# Designing an antibody against a lipoyl-binding domain-containing protein

The target is a lipoyl-binding domain-containing protein from Pseudomonadota: MERLAWREPLADGTAALTKEELMDLEITVPDLGEESPEATFVGWLKSVGEPVRAGEAIAEVMTQKVNLEVASPADGVLHAQLVEPEQTVAPGAVIGTVRTP

The starting antibody Fv, numbered sequentially along each chain, is: VH: DVQLQESGPSLVKPSQTLSLTCSVTGDSKNLNEWSWIRKFPGNRLEYMGFVLFGKYAVYNPSLKSRISITRDTSKNQYYLDLNSVTTEDTATYYCANTPLGYWGQGTLVTVSA VL: DIVLTQSPATLSVTPGNSVSLSCRASQSVSYALHWYQQKSHESPRLLIKYISTRASGIPSRFSGSGSGTDFTLSINSVETEDFGMYFCQQDFSSLSTFGGGTKLEIK

Predicted structure:
């Protein structure tokens, strides 16, 4: 469990956190089932810097049968996009990161 | 497109507070992380810290309690305050959003007795 | 802190030749390794993000490679406009760090 670490009070009331209070979490391709060893990355539904919520769809991948949404692992901002449309991705592949507060 | 511009004094005396402003123009809706970076003489870059959502700041431990990064949402401006400066704080200061690759033009601040 | 060590500190090259610049991290930075160019009197310019992806508008003569702790920026057929400082940056830890830089200069 993360703890807030405080410095001197900020003039506008902003609370300062140590880096222990912020994490970058990996966004991974979900299990596609045993019949679908790979998918094609369709695209991002969110831009770098955009706020995201846990469970919110932030990208899409496509198997031979269906498009699947990839959900954000946490509340935060979309920090990194590591793949581009039409790239092949496998279950568990890291496609980006979310920076959590 | 987004434009970042630093402003503030170019000369500060030792022991004073260095205060800089970053003014943002253009589409800033995806600029939720705001950073200050400085370049020392000799071309060494130092990431000073950032603020996320105007609420959560992370600071370089080497700056200890001297640094503050804040936001004024009504003016679309971000601020750096660096207390108790010494000549070792002489540098070119940049505001930036590094994930999106946006950097201001930089402002040289000289700390001299 | 994750320390990024760039080598060489200075690289002299005749335009038209190719070069490789090294960045070594003190621990793994996963995919979060980026390359910047900074010419005299300019702001840093993002060249390569996430090891190997060229930023928008960057010529194809720039390429990046590597993994884990060892990373390389390659410039094929260096042009006169390419001279300047090159920095790597890691953005894996919550506080980013930069390498010490490589100066690319005309031989």
């Amino acid at each position: 469990m993360e703890r807030l670490a405080w410095r001197e009070p900020l003039a506008d009331g902003t609370a300062a956190l140590t880096k222990e209070e912020l994490m970058d979490l990996e966004i991974t391709v979900p299990d596609l089932g045993e019949e679908s060893p790979e998918a094609t990355f369709v695209g991002w539904l969110k831009s770098v810097g955009e706020p995201v919520r846990a469970g919110e769809a932030i990208a899409e991948v496509m198997t031979q049968k269906v498009n699947l949404e990839v959900a954000s692992p946490a509340d935060g901002v979309l920090h990194a996009q590591l793949v581009e449309p039409e790239q092949t991705v496998a279950p568990g592949a890291v496609i980006g990161t979310v920076r959590t507060p | 497109d987004v434009q970042l511009q630093e402003s503030g004094p170019s000369l500060v005396k030792p022991s004073q507070t260095l205060s800089l402003t970053c003014s943002v123009t253009g589409d800033s809706k995806n600029l939720n992380e705001w950073s200050w970076i400085r370049k020392f003489p000799g071309n060494r870059l130092e990431y000073m810290g950032f603020v996320l959502f105007g609420k959560y700041a992370v600071y370089n431990p080497s700056l200890k309690s001297r640094i503050s990064i804040t936001r004024d949402t009504s003016k679309n401006q971000y601020y750096l305050d660096l207390n108790s400066v010494t000549t070792e704080d002489t540098a070119t200061y940049y505001c930036a959003n590094t994930p999106l690759g946006y950097w201001g033009q930089g402002t040289l601040v000289t700390v001299s007795a | 802190d994750i320390v990024l060590t760039q080598s060489p500190a200075t690289l002299s090259v005749t335009p038209g030749n190719s070069v490789s610049l090294s960045c070594r991290a003190s621990q793994s930075v996963s995919y979060a390794l980026h390359w910047y160019q900074q010419k005299s009197h300019e702001s840093p310019r993002l060249l390569i993000k996430y090891i190997s992806t060229r930023a928008s508008g960057i010529p194809s003569r720039f390429s990046g490679s590597g993994s884990g702790t060892d990373f390389t920026l390659s410039i094929n057929s260096v042009e006169t406009e390419d001279f300047g400082m090159y920095f790597c940056q890691q953005d894996f830890s919550s506080l980013s760090t930069f390498g010490g830089g490589t100066k690319l200069e005309i031989k």

Nothing here is measured; every structure and every effect on binding is a computed prediction.

1. We begin with heavy-chain Y56Q, in CDR-H2, where the tyrosine rests against target L17 and P101. The mutation is predicted to be harmful, and the model cannot place the mutant reliably. Those two nonpolar residues probably suit a broad ring better than a flexible amide.

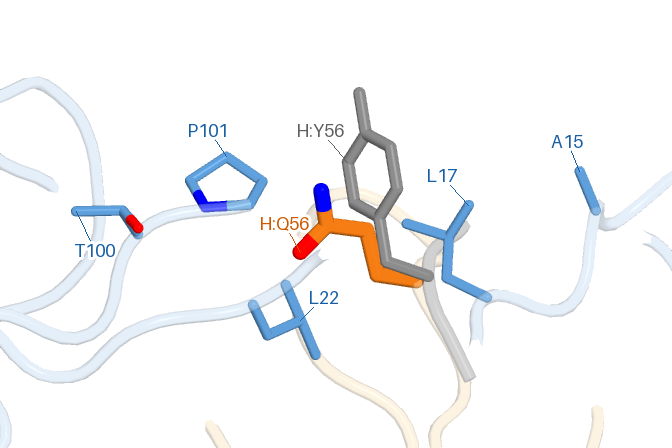
Heavy-chain Y56Q overlaid on the earlier pose, with the old side chain gray, the new one orange, and target residues including L17 and P101 blue. Throughout, dashed lines are the polar contacts of just the one model drawn; the description keeps to bonds found in a majority of the models.

2. In the same loop, heavy-chain L52P replaces a leucine that touches target V77 and P101. This is predicted to diminish binding, and no dependable pose emerges. Proline has less reach and constrains the backbone, so it may cost both packing and loop shape.

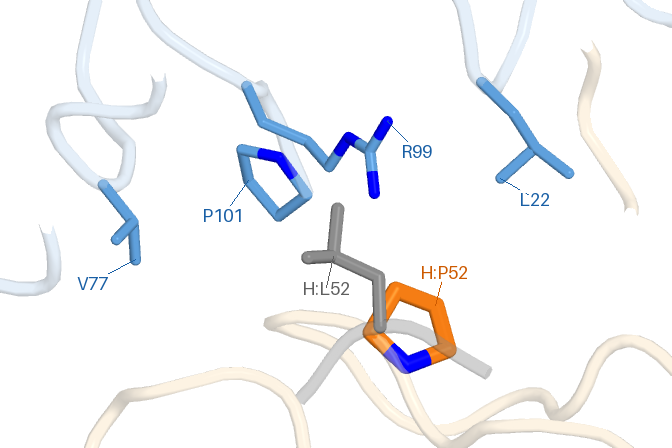
Heavy-chain L52P near target V77 and P101.

3. Next we combine heavy-chain F50W, F53T and A57I. F50 lies against target L22 and R99, F53 covers P51, G76 and V77, and A57 makes a backbone-to-backbone hydrogen bond with L17. The trio is predicted to be harmful, with an uncertain pose. Lost aromatic packing or added bulk could be responsible; we cannot separate them.

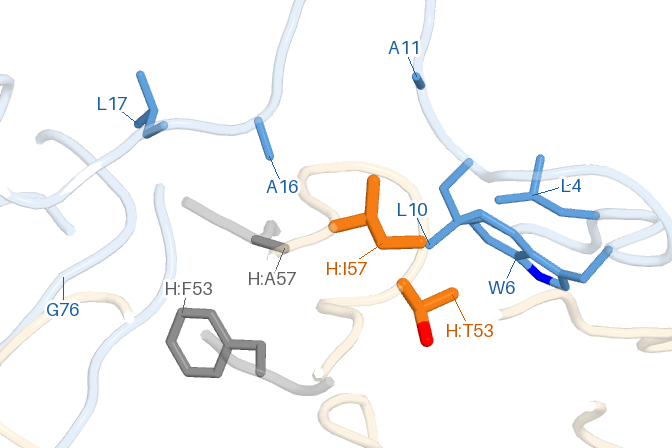
Heavy-chain A57I and F53T with target L10, A16, L17 and G76.

4. Heavy-chain A57L alone changes the residue whose backbone bonds to target L17. It is predicted to diminish binding, and its placement is unresolved. Leucine keeps the same backbone groups, so its bulk may hinder the chains' close approach.

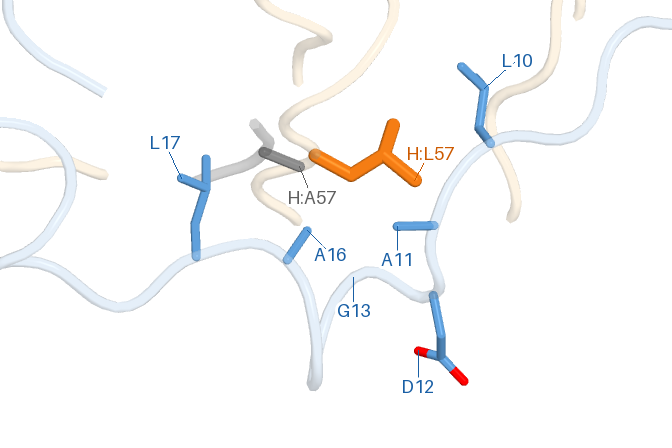
Heavy-chain A57L near target L10, A16 and L17.

5. Turning to CDR-L3, we try light-chain D91T. The aspartate hydrogen-bonds to target H79 and forms a salt bridge with R99. The mutant is predicted to be harmful and has no trustworthy pose. A short, branched, neutral side chain may be a poor substitute for an acid in these polar surroundings.

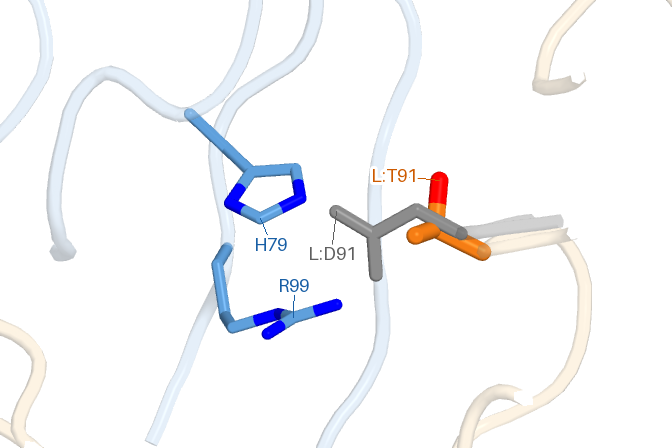
Light-chain D91T overlaid on the earlier pose, beside target H79 and R99.

6. Nearby, light-chain S94G removes a side chain that only grazes target K19 and L22. The change is predicted to diminish binding, leaving the pose in doubt. Such faint contacts explain little, though glycine may loosen the loop.

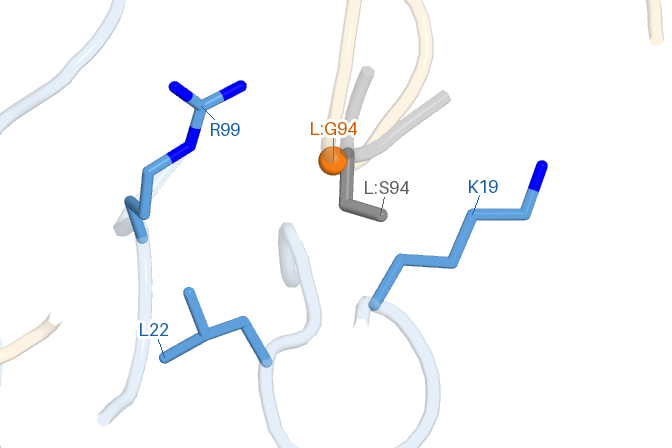
Light-chain S94G overlaid on the earlier pose, near target K19 and L22.

7. Now heavy-chain G54T and Y59D join light-chain T53Q. G54 has no lasting target contact, Y59 leans on target A16, and T53 brushes E84. Together they are predicted to be harmful, and the complex is poorly defined. Trading a ring for a charge beside alanine is one possible cause among the three mutations.

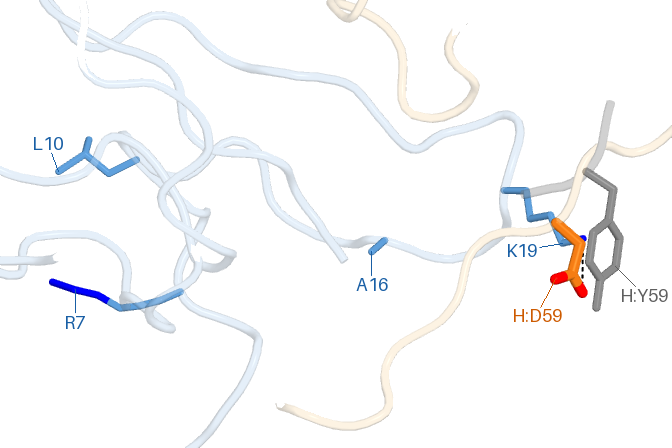
Heavy-chain Y59D with target R7, L10, A16 and K19.

8. This mutant carries heavy-chain K55R and Y56D with light-chain Y50N. K55 makes no consistent contact, and Y56 touches target L17 and P101. Y50 hydrogen-bonds to the backbone of target H79 and lies against A80 and L82. The set is predicted to diminish binding, with no reliable pose. Losing two rings from nonpolar surfaces may matter, although neither loss is isolated.

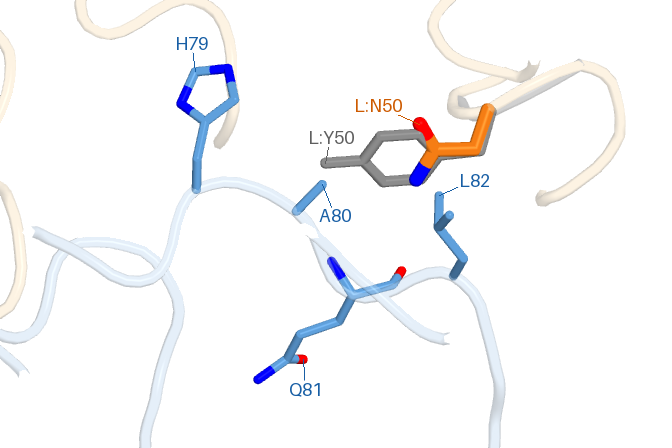
Light-chain Y50N overlaid on the earlier pose, beside target H79, A80 and L82.

9. Light-chain D91E lengthens the acid that pairs with target H79 and R99 by one carbon. It is predicted to boost binding greatly, and this mutant becomes the working design. The pose shifts, and E91 merely skims target D24 and H79, without the salt bridge. Heavy-chain L52 gains target L22, while heavy-chain K55 and A57 gain backbone hydrogen bonds to target L17 and K19, respectively. Heavy-chain N32 loses target P51. The benefit probably comes from this resettling, especially the backbone pairing along CDR-H2.

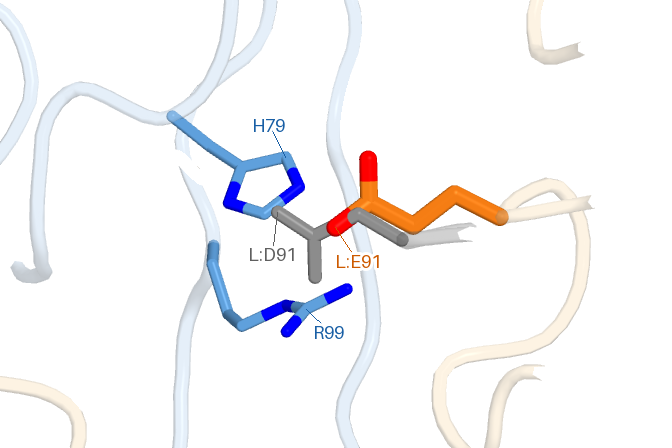
Light-chain D91E with target H79 and R99.

10. To that design we add heavy-chain N30K and G54M with light-chain S94N. N30 touches target G49 and E50, and G54 grazes A16. S94 now contacts target E21 and hydrogen-bonds to the backbone of L22. The combination is predicted to be very harmful, and the model finds no convincing placement. All three side chains grow, so crowding is plausible, but we cannot say where.

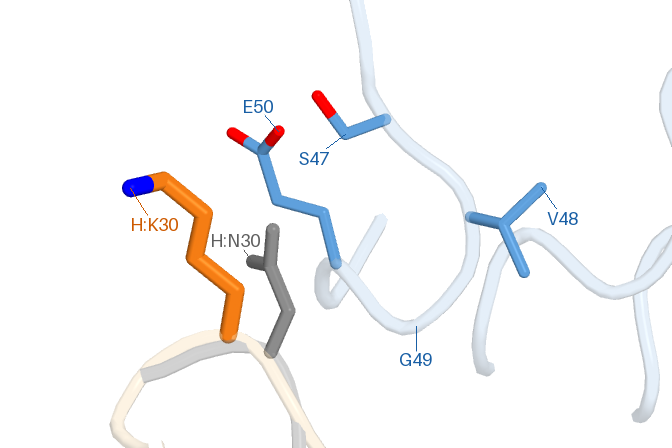
Heavy-chain N30K overlaid on the earlier pose, near target G49 and E50.

11. Heavy-chain Y59F removes just the hydroxyl from a ring that now rests on target T18. This is predicted to diminish binding. Phenylalanine still touches T18, so the contacts do not explain the difference.

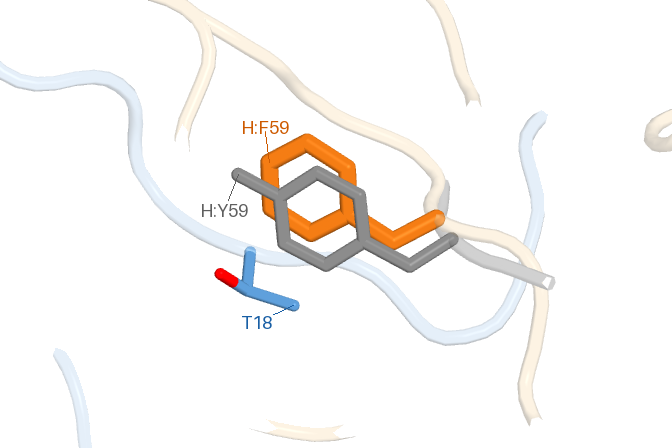
Heavy-chain Y59F beside target T18.

12. In CDR-H3, heavy-chain L100M replaces the leucine that meets target V48. The mutation is predicted to diminish binding sharply, and the pose becomes unreliable. Both side chains are hydrophobic, which suggests that leucine's branched shape matters.

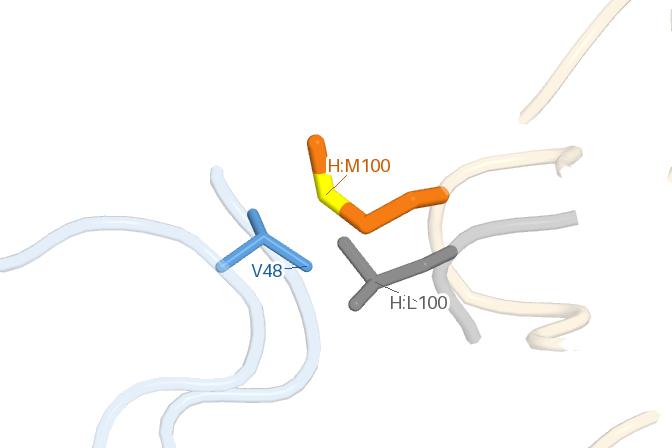
Heavy-chain L100M beside target V48.

13. Heavy-chain K55I alters a residue that now touches target L10 and bonds, backbone to backbone, with L17. It is predicted to be helpful and joins D91E in the working design. I55 keeps the hydrogen bond but loses L10, while light-chain E91 settles against target H79. Isoleucine favors an extended backbone, which may steady the pairing with L17.

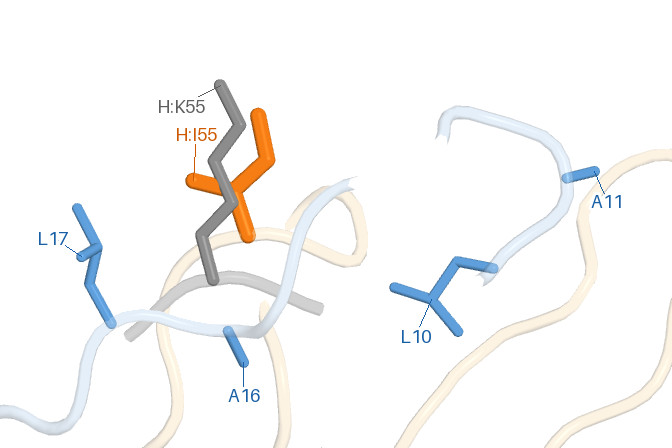
Heavy-chain K55I near target L10, A16 and L17.

14. Heavy-chain F53K exchanges the ring covering target P51, G76 and V77 for a charged side chain. The swap is predicted to be strongly harmful, with no credible pose. This nonpolar patch probably offers lysine little to compensate for the lost ring.

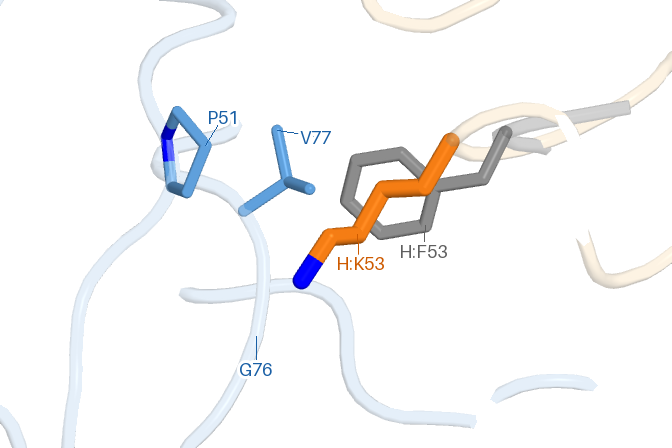
Heavy-chain F53K with target P51, G76 and V77.

15. Here we combine heavy-chain W34L and P99N with light-chain S30R. P99 rests against target H79, while W34 and S30 have no persistent target contacts. The mutant is predicted to boost binding, and all three mutations enter the working design. N99 keeps the packing and adds hydrogen bonds to the backbone and side chain of target H79. R30 forms a salt bridge with target E26, and L34 still makes no steady contact. Heavy-chain N32 and L52 also pick up target P51 and P101, respectively. The new polar partnerships are a likely explanation, but no single mutation can take the credit.

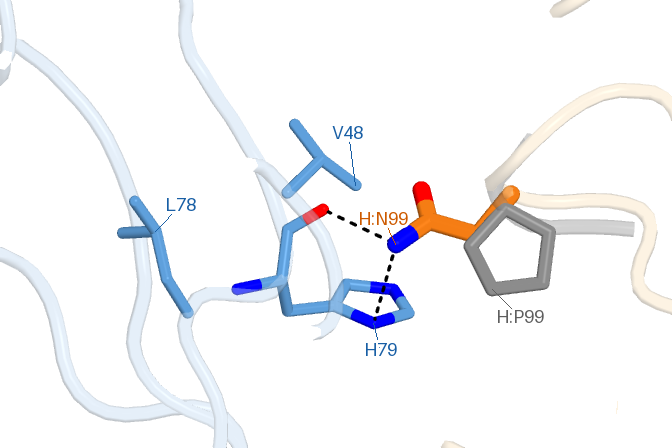
Heavy-chain P99N near target V48, L78 and H79.

16. Back in CDR-H2, we make heavy-chain G54P, Y56N and V58Y. G54 grazes target A16, Y56 touches L17, K19 and P101, and V58 contacts K19, E21 and L22. These mutations are predicted to diminish binding substantially. The pose moves: P54 only brushes target P101, N56 keeps just P101, and Y58 just K19. Heavy-chain N32 gains target V77, and L52 trades target L22 for R99. Heavy-chain F53 loses target V77, and light-chain S94 loses its hydrogen bond to target L22. Together, the changes seem to loosen the hold on target residues 17 to 22.

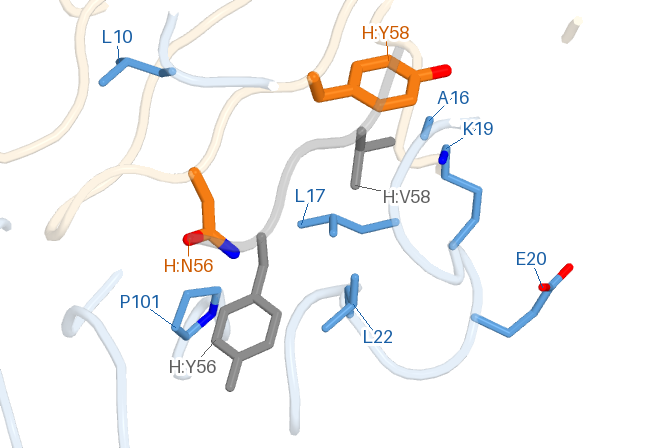
Heavy-chain V58Y and Y56N with target L17, K19, L22 and P101.

The best design is mutant 15, carrying heavy-chain W34L, K55I and P99N with light-chain S30R and D91E. It has a confidently modelled interface and is predicted to bind far better than the start.

Its sequence is: VH: DVQLQESGPSLVKPSQTLSLTCSVTGDSKNLNELSWIRKFPGNRLEYMGFVLFGIYAVYNPSLKSRISITRDTSKNQYYLDLNSVTTEDTATYYCANTNLGYWGQGTLVTVSA VL: DIVLTQSPATLSVTPGNSVSLSCRASQSVRYALHWYQQKSHESPRLLIKYISTRASGIPSRFSGSGSGTDFTLSINSVETEDFGMYFCQQEFSSLSTFGGGTKLEIK

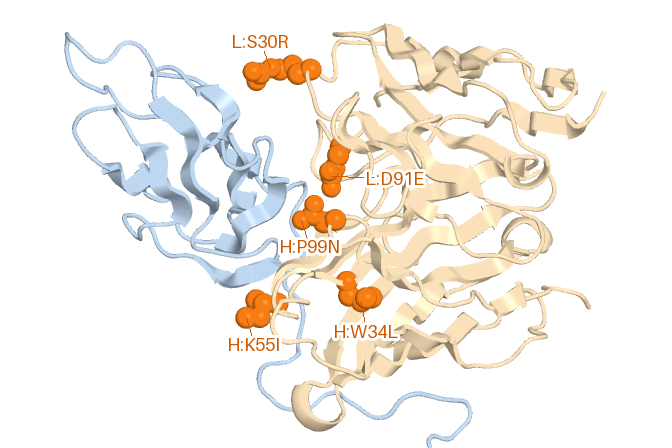
The final complex, with the target pale blue, the antibody pale orange, and side chains that differ from the start as orange spheres.

So what does this target want? The predictions favor a CDR-H2 whose backbone pairs with target L17 and K19, with isoleucine at heavy-chain 55, a small alanine at 57 and tyrosine at 59. They favor hydrophobic side chains on the nonpolar patches: heavy-chain L52, F53 and Y56 across target L17, L22, P51, V77 and P101, and heavy-chain L100 on target V48.

Around target H79, they favor glutamate at light-chain 91, which hydrogen-bonds to it in the final model. Asparagine at heavy-chain 99 and arginine at light-chain 30, facing target H79 and E26, are supported only as part of a combination. Salt bridges from heavy-chain E33 to target R99 and from heavy-chain framework D81 to target R7 also appear, though neither residue is mutated here.

The predictions argue against polar replacements for the rings at heavy-chain 53 and 56, proline at 52 and added bulk at 57, and against glycine at light-chain 94. Even conservative swaps need care, since heavy-chain Y59F and L100M are both predicted to diminish binding.